The target was a phage tail assembly chaperone-like domain-containing protein, with the sequence: MKLSIIPGDKIIALNNQSLVGIKTDLSWIPTNVYAVQWNDNWEANCGLSSECTGISTGFIQYNDSTPPLGISTTGIYWQGVTAFENEKSTLENEREAARDHLAEVKRFRMNLLYDSDWTQGNDSPFNDSKKSEWATYRQQLRDLPATIAADSNITAKAMMDDINHSAWPTRPS

The starting design was a minibinder of 83 residues: MSEAEKKLKEILEKTRDQIGEENYKEINSILDKLTEKQLQIIASAAEQAAKINPGFPFEVVERDGKGVDVTFYGAPPAALAKQ

Predicted complex (target, then binder):
Amino acid sequence: MKLSIIPGDKIIALNNQSLVGIKTDLSWIPTNVYAVQWNDNWEANCGLSSECTGISTGFIQYNDSTPPLGISTTGIYWQGVTAFENEKSTLENEREAARDHLAEVKRFRMNLLYDSDWTQGNDSPFNDSKKSEWATYRQQLRDLPATIAADSNITAKAMMDDINHSAWPTRPS
Amino acid sequence: MSEAEKKLKEILEKTRDQIGEENYKEINSILDKLTEKQLQIIASAAEQAAKINPGFPFEVVERDGKGVDVTFYGAPPAALAKQ
């Protein structure tokens, strides 16, 4: 594991992922700390390479030349990992809360309509009966927003979470 | 005693008054358990840290039977040292 924290700039990086402008509280880092860097080259994290040393190494840079003795140095790295994971979880929750599941259903049905356009063309290999089956399916796709609005037991979220949800029209064979 | 171990113990001795006797003995005990490769890695970085912060250049803590954590203490870039 490779951790980097710049508290003043609100930056945390873990491995190959950087989070900037973080909202997670960093007040547990002393205010005179400019930067924290940590490389956990312990056996579990670096595999069987010649770079596996059985030690982790960290660098703590202070705004002055006098680091505080014994304060939080032993836990600072794992608290940093936890802060990164908390920020990542917060961002994931915000993204989920901002989702418009109905817009997602509308976009997904447009792909299904596009993928079935060929069934309705004059040059389609289908007879009239088969064309009608596909036209019915395509109309059911177009009606989905109204179907969802009319039935309190159907949600756009449930449809997007399960591609086999019964509210999805059955594709003709 | 290896050159790496000698270097580390010289650096650690200079920190003794700042870190206190109990911490000094604990770190010294941990260094005695390390391999030559581990000591060489620590000694190289500790020597650079001691140029910046001779009073407390590094700290070593045992991780619950799973190895050791080494922390090196540095000063900020020259532009920030004026603050």

The site centred on a target strand running from Ile55 to Tyr62. The binder's second strand paired with it through backbone hydrogen bonds from Val68, Val70, Phe72 and Gly74. The binder's third helix covered target Ile55, while binder Phe56 and Tyr73 lay against Pro67 in a neighbouring target loop. All structures and binding changes described here were computed predictions, not experimental observations. Each candidate was made from the working design, the best one so far, and compared with it.

With Gln48Glu and Ala78Ser made together, binding to the target was predicted to be better. Neither position, in the third and fourth helices respectively, held a steady target contact before or after. Elsewhere, binder Pro57 settled against target Pro67, while contacts with target Trp42, Ser50 and Thr53 lapsed. These changes did not readily explain the gain. Both replacements entered the working design.

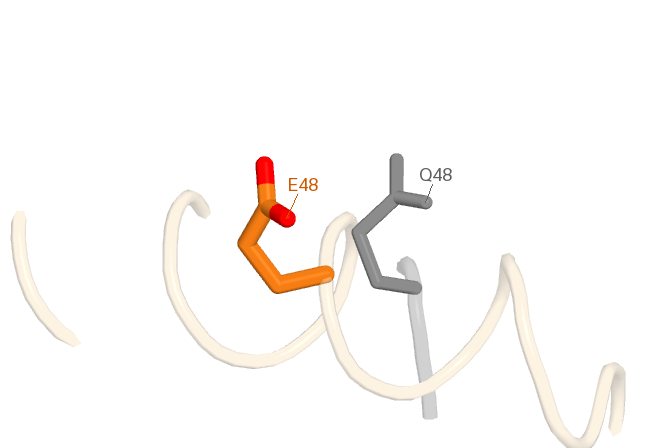
Gln48Glu, with the old binder laid onto the new pose, the old side chain gray and the new one orange; target residues, blue in other close-ups, were too distant to draw. Here and below, any dashes link polar atoms that lie close in one sampled model; a bond that most other predictions lack is treated as absent in the text.

The next candidate combined Gln18Glu and Tyr73Lys. Relative to the working design, its predicted affinity was lowered. Position 18, in the first helix, only grazed target Leu69 in either form. On the second strand, however, Tyr73 had nestled among target Ile60, Tyr62, Pro67 and Thr73, and lysine made only glancing contacts. A flexible, charged chain was probably a poor substitute for a ring on this largely nonpolar patch. Neither replacement was kept.

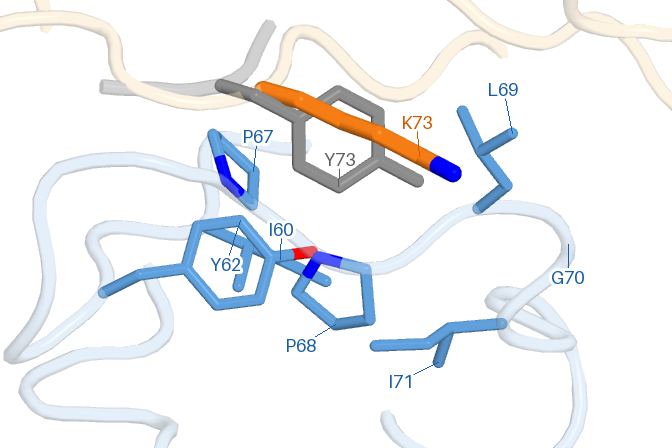
Tyr73Lys beside target Ile60, Tyr62 and the loop from Pro67 to Ile71.

Against the target, Gly67Ser with Ala75Ile made for a better predicted binder. Both lay in the second strand, where position 67 remained marginal to the interface. Ile75 preserved the backbone hydrogen bond to target Gln61 and added packing against target Ser65 and Pro67, while binder Pro57 moved from target Pro67 to Leu69. The larger nonpolar side chain plausibly covered surface that alanine could not reach, although its effect was not isolated. Both replacements were carried forward.

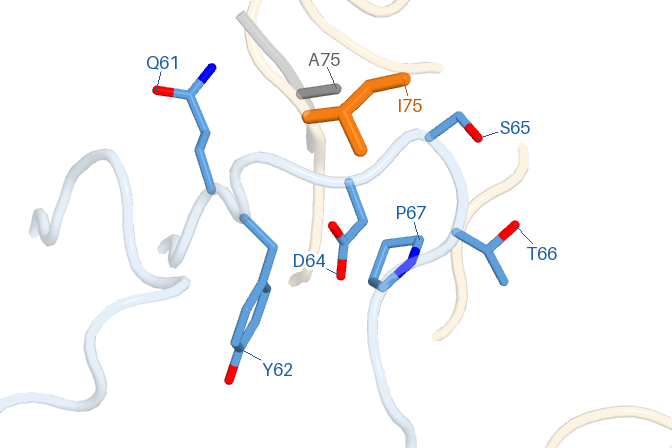
Ala75Ile with target Gln61, Tyr62 and Asp64 through Pro67.

The variant carrying Ile52Leu and Tyr73Phe showed essentially unchanged computed binding. Leucine in the third helix rested on target Phe59 as isoleucine had, and phenylalanine retained the ring contacts with target Tyr62 and Pro67. Both conservative exchanges appeared tolerable here, despite some lost packing by binder Pro57 and Ile75. The working design stayed as it was.

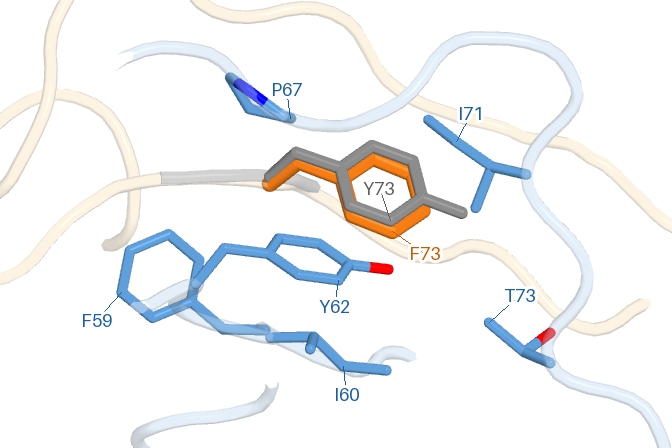
Tyr73Phe among target residues including Ile60, Tyr62, Pro67 and Ile71.

When Ile52Leu was paired with Phe72Asp, binding was expected to be far poorer. No reliable bound arrangement emerged, so the new contacts were unknown. Because Leu52 had just been tolerated, suspicion fell on position 72, whose backbone had paired with target Gly58 and Ile60. Aspartate is a poor strand former, and a charge in the middle of the paired strands would probably be costly to bury. The candidate was set aside.

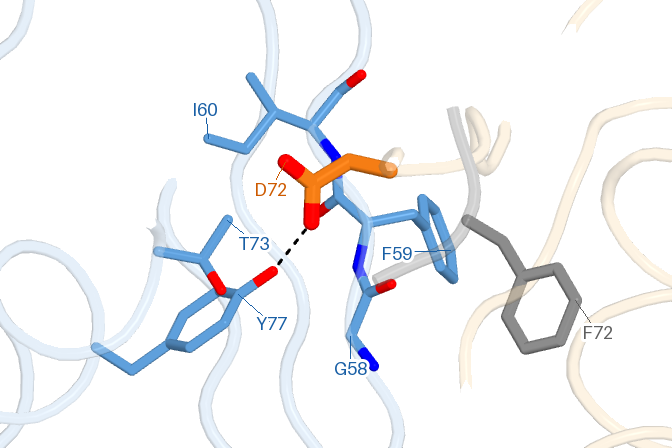
Phe72Asp with target Gly58, Phe59, Ile60, Thr73 and Tyr77.

Another candidate joined Ile52Leu to Ile75Asn. Its modelled affinity fell below that of the working design. Leu52 again met target Phe59. Asn75 kept the backbone bond to target Gln61 and added hydrogen bonds to the backbone of target Tyr62 and Asp64, but gave up the packing on Ser65 and Pro67. A polar group must shed water to form such bonds, which may be why they did not repay the lost packing. Ile75 was retained, as was Ile52.

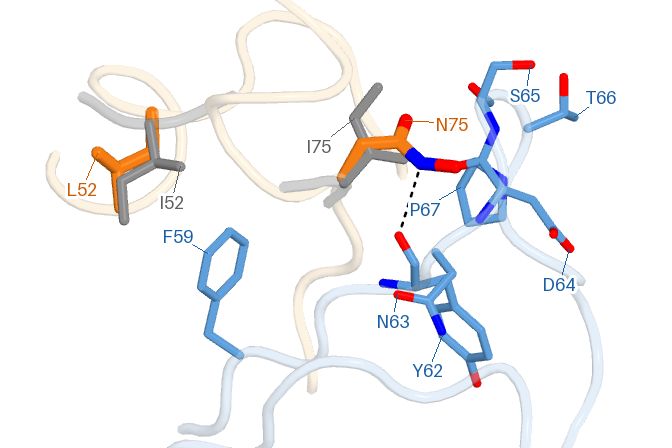
Ile75Asn and Ile52Leu with target Phe59 and Tyr62 through Pro67.

Ala45Met together with Phe56Arg made for a much worse binder in the prediction. Loop residue Phe56 had lain on target Pro67, whereas arginine merely skimmed that loop. In the third helix, Met45 reached target Phe59 in place of Thr57. The binder shifted, and its Ile41 left target Asn41, Ala44 and Ile55. Either the missing ring or the added bulk beneath the helix could have been responsible, and neither replacement was adopted.

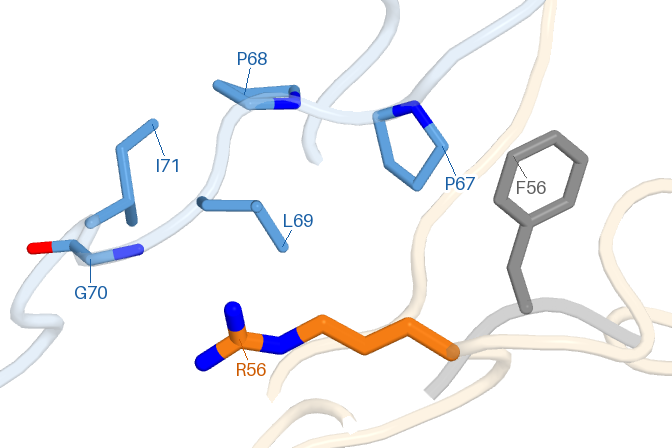
Phe56Arg near target Pro67 through Ile71, with the old binder laid onto the new pose.

The Lys37Tyr and Glu59Asp variant showed about the same predicted binding as the working design. In the third helix, Lys37 had scarcely reached target Ala44; tyrosine bonded to its backbone and packed against both it and target Leu48. Position 59, in the first strand, lost its faint contact with target Gly70 and Ile71. The added contacts brought no net benefit, and the pair was not kept.

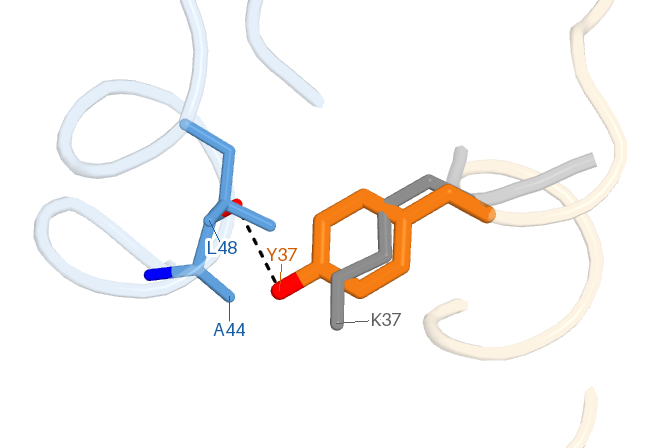
Lys37Tyr beside target Ala44 and Leu48.

With Lys66Gln and Asp69Gln in the second strand, binding was predicted to be much poorer. Position 66 loosened its contact with target Thr53. Asp69 had hydrogen-bonded to target Ser56, whereas the longer glutamine bonded to target Trp38 and the Ser56 backbone and lay against Tyr77. The binder changed position, and its Ile41 and Ala45 lost packing. The local gains may have come at the expense of the seating of the third helix. The working design stood.

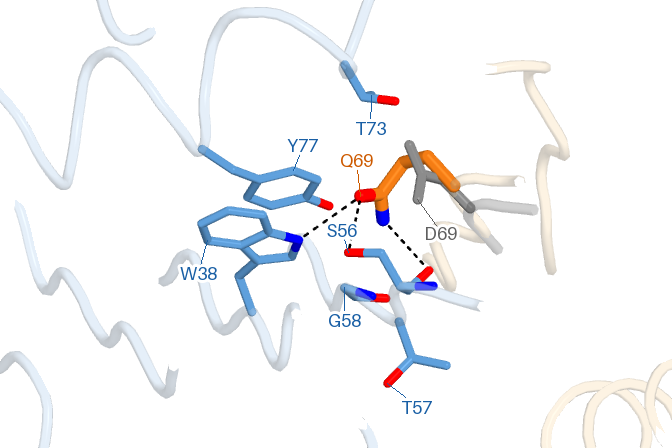
Asp69Gln with target Trp38, Ser56 through Gly58, Thr73 and Tyr77.

Thr71Val and Pro76Gly were considered next, and computed affinity was raised. On the second strand, valine gave up threonine's hydrogen bond to target Tyr77 but kept the packing on target Ile60 and Thr73, as suited its similar branched shape. In the following loop, Gly76 exchanged proline's contact with target Tyr34 for a backbone hydrogen bond with target Tyr62. Glycine has the amide hydrogen and flexibility that proline lacks, and so plausibly let the strand pairing extend. Binder Asn53 also gained a hydrogen bond to target Gln61, and binder Tyr73 to the backbone of target Gly70. The contributions could not be separated, and both replacements joined the working design.

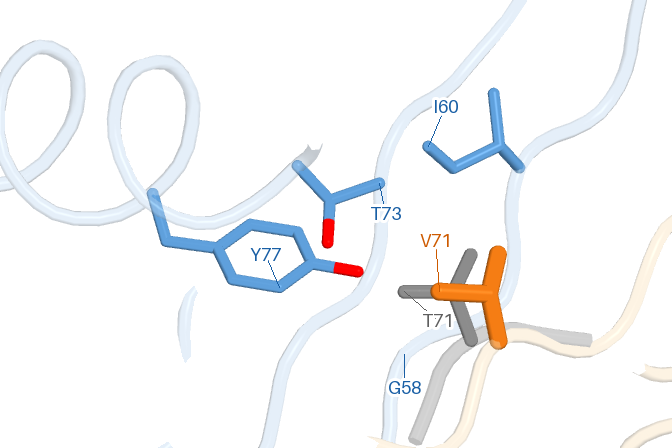
Thr71Val with target Gly58, Ile60, Thr73 and Tyr77.

Against the target, Ile75Ala with Gly76Asp gave a far worse modelled binder. Asp76 kept the backbone bond with target Tyr62 and touched target Tyr34. Ala75, however, lost the bond to target Gln61 and the packing on Ser65 and Pro67, and binder Asn53 and Phe56 lost contacts too. This agreed with the earlier signs that position 75 needed nonpolar bulk, though the aspartate may have shared the blame. Both were discarded.

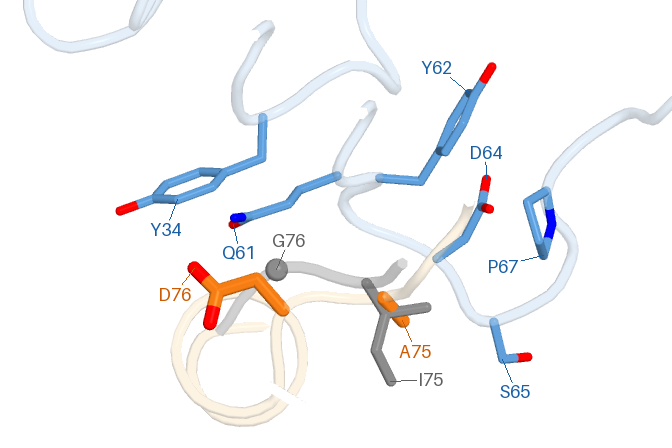
Ile75Ala and Gly76Asp with target Tyr34, Gln61, Tyr62, Asp64, Ser65 and Pro67.

The variant with Glu59Asp and Lys66Pro showed sharply reduced predicted binding. Glu59 had by now formed a hydrogen bond to the backbone of target Gly70, which the shorter aspartate did not make. Lys66 had only brushed the target, but proline may have distorted the start of the second strand. Binder Lys37 and Ile41 also lost contacts. Asp59 had seemed tolerable when there was no bond to lose, so either replacement could have mattered here. Neither was kept.

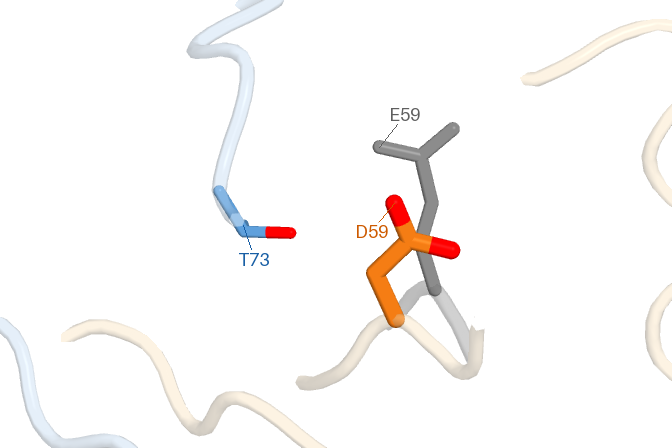
Glu59Asp near target Thr73, with the old binder laid onto the new pose.

When Lys37Thr and Pro77Trp were introduced, binding was expected to be far weaker, and the complex could not be modelled with confidence. In the working design, Lys37 bonded to the backbone of target Ala44, and Pro77 in the fourth helix rested on target Tyr34. Threonine may have been too short for the first role, or tryptophan too large for the second. The candidate was dropped.

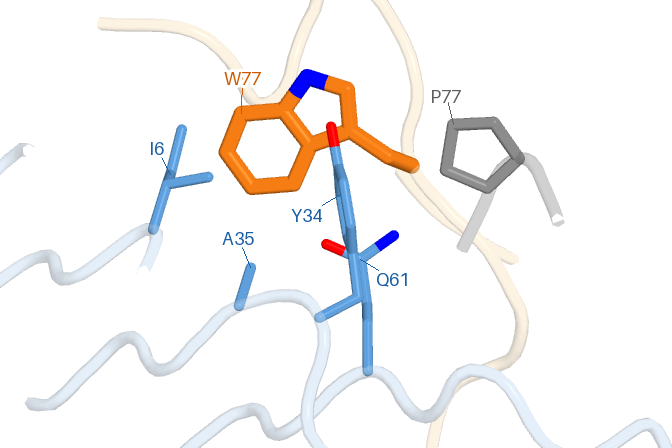
Pro77Trp with target Ile6, Tyr34, Ala35 and Gln61, the variant laid onto the earlier design's pose.

Asp69Asn was then combined with Tyr73Phe. Predicted affinity was greatly lowered. Asn69 still bonded to target Ser56, although without the negative charge. Phe73 stayed against target Tyr62, Pro67 and Leu69 but lost target Ile71 and the hydrogen bond to the Gly70 backbone. That bond had been absent when Tyr73Phe was first tolerated, so the hydroxyl may have become important as the interface changed. An effect of Asn69 could not be excluded, and the working design was left alone.

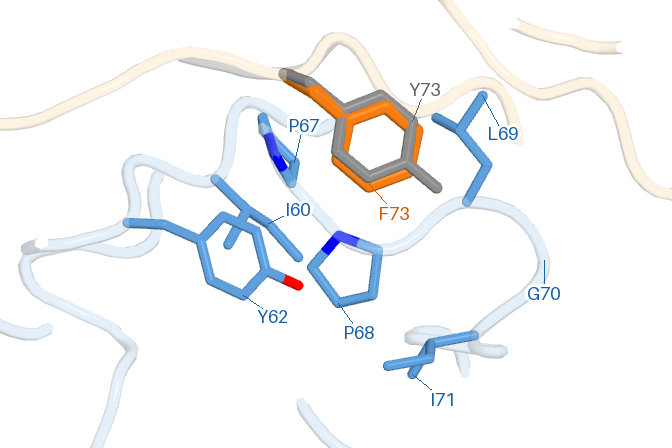
Tyr73Phe with target Ile60, Tyr62 and Pro67 through Ile71.

Ala45Ile with Phe56Val made for a much weaker computed binder. Ile45 still met target Thr57, but its helix neighbours Lys37, Ile41 and Ala49 lost contacts, as though the larger side chain had propped the helix away. Valine at 56 no longer reached target Pro67. As before, enlarging residue 45 and removing the ring at 56 had come together, leaving the cause unresolved. The pair was rejected.

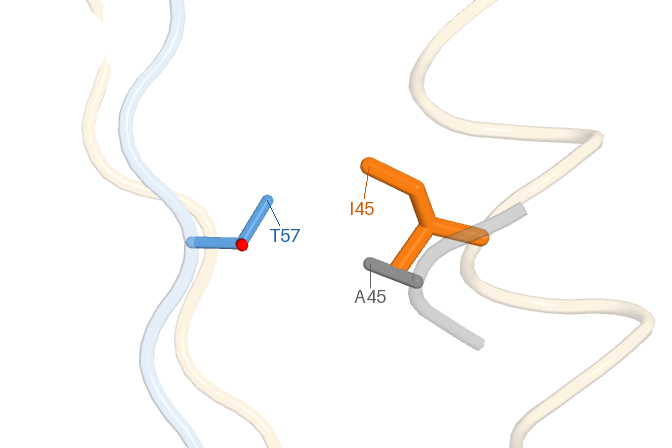
Ala45Ile beside target Thr57.

The Val68Ser and Gly76Asp variant showed greatly reduced binding in the prediction, with no dependable placement on the target. These positions had held opposite ends of the strand pairing, Val68 with target Gly54 and Ser56, and Gly76 with target Tyr62. Serine favours strands less than valine and offers little to cover target Ile55, while aspartate may have restricted the loop. Neither was carried forward.

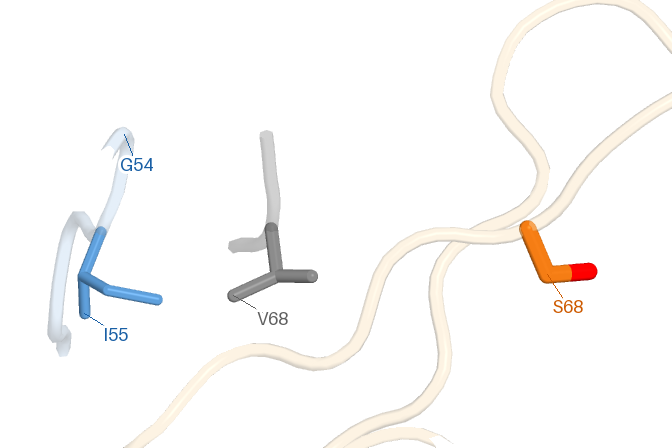
Val68Ser with target Gly54 and Ile55, the variant laid onto the earlier design's pose.

With Gln38His and Val68Asp, binding was predicted to be far poorer, and the bound arrangement was again uncertain. Gln38, in the third helix, had lain against target Thr53 and Ile55, and Val68 against the same isoleucine. Both polar replacements of Val68 had now fared badly, suggesting a need for a nonpolar side chain, although neither was tested alone. The working design was retained.

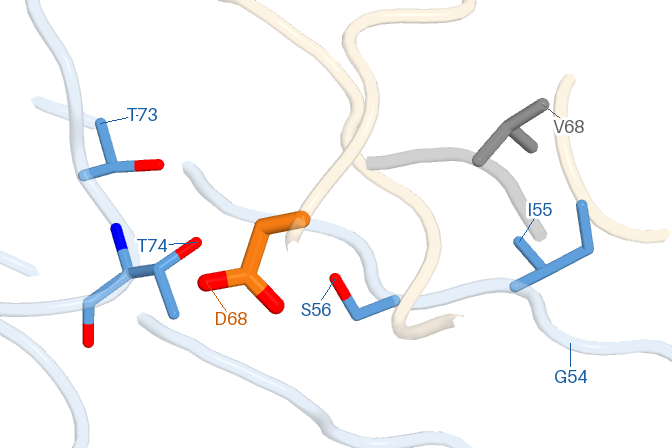
Val68Asp with target Gly54 through Ser56, Thr73 and Thr74, the variant laid onto the earlier design's pose.

A further candidate carried Gln38Trp and Ala45Ile. Its modelled affinity lay far below that of the working design. Trp38 kept target Ile55 but exchanged Thr53 for Trp42 and Cys46, while Ile45 lost target Thr57. The binder moved, its Lys37 forming a salt bridge with target Glu43 and its Ile41 leaving target Asn41 and Ala44. The extra bulk on this helix face probably prevented the original fit, and the candidate was not adopted.

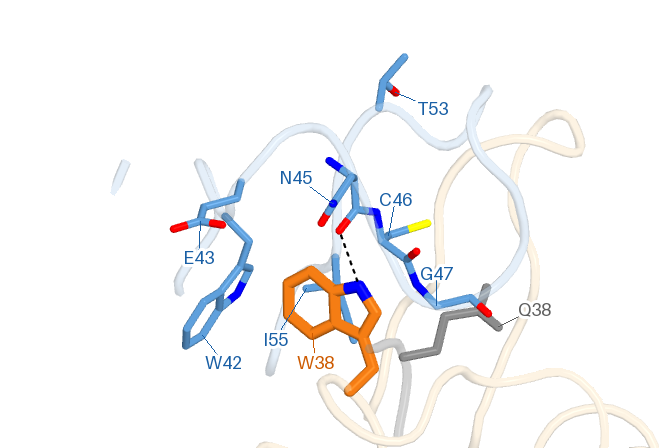
Gln38Trp among target residues including Trp42, Glu43, Cys46, Thr53 and Ile55.

The best design overall carried Gln48Glu, Gly67Ser, Thr71Val, Ala75Ile, Pro76Gly and Ala78Ser. It had a confidently modelled interface and was predicted to bind far better than the starting design. Its sequence was: MSEAEKKLKEILEKTRDQIGEENYKEINSILDKLTEKQLQIIASAAEEAAKINPGFPFEVVERDGKSVDVVFYGIGPSALAKQ

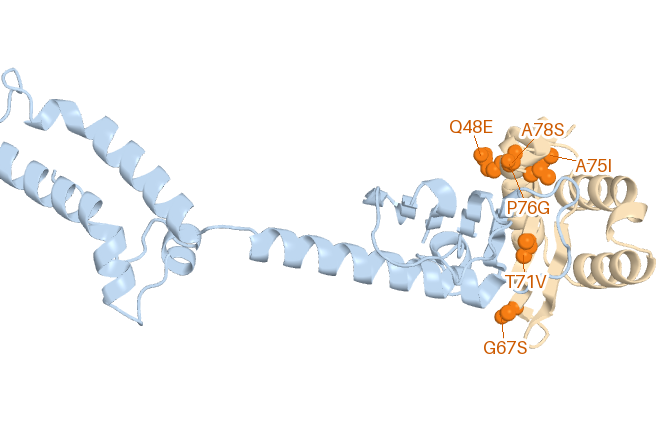
The whole final complex, with the target pale blue, the binder pale orange and the side chains that differ from the start as orange spheres.

The predictions favoured a binder whose residues 68 to 76 paired with the target backbone from Gly54 to Tyr62. Along that stretch, the preferred designs had nonpolar side chains at 68, 71 and 72, aspartate at 69 facing target Ser56, isoleucine at 75 against target Ser65 and Pro67, and glycine at 76. The target loop around Pro67 was best served by aromatic rings at binder positions 56 and 73, with Tyr73 and Glu59 able to bond to the backbone of target Gly70. On the third helix, they favoured Gln38, Ile41 and Ile42 over target Ile55, a small residue at 45 against target Thr57, and an aliphatic one at 52 against target Phe59.

Because the replacements came in pairs, the features to avoid remained inferences: polar or charged side chains at binder positions 68 and 72, loss of the rings at 56 and 73, a small or polar residue at 75, proline within the second strand, and added bulk at 38, 45 or 77. New local contacts were not favoured when they came with displacement of the helix that lay beside the paired strands.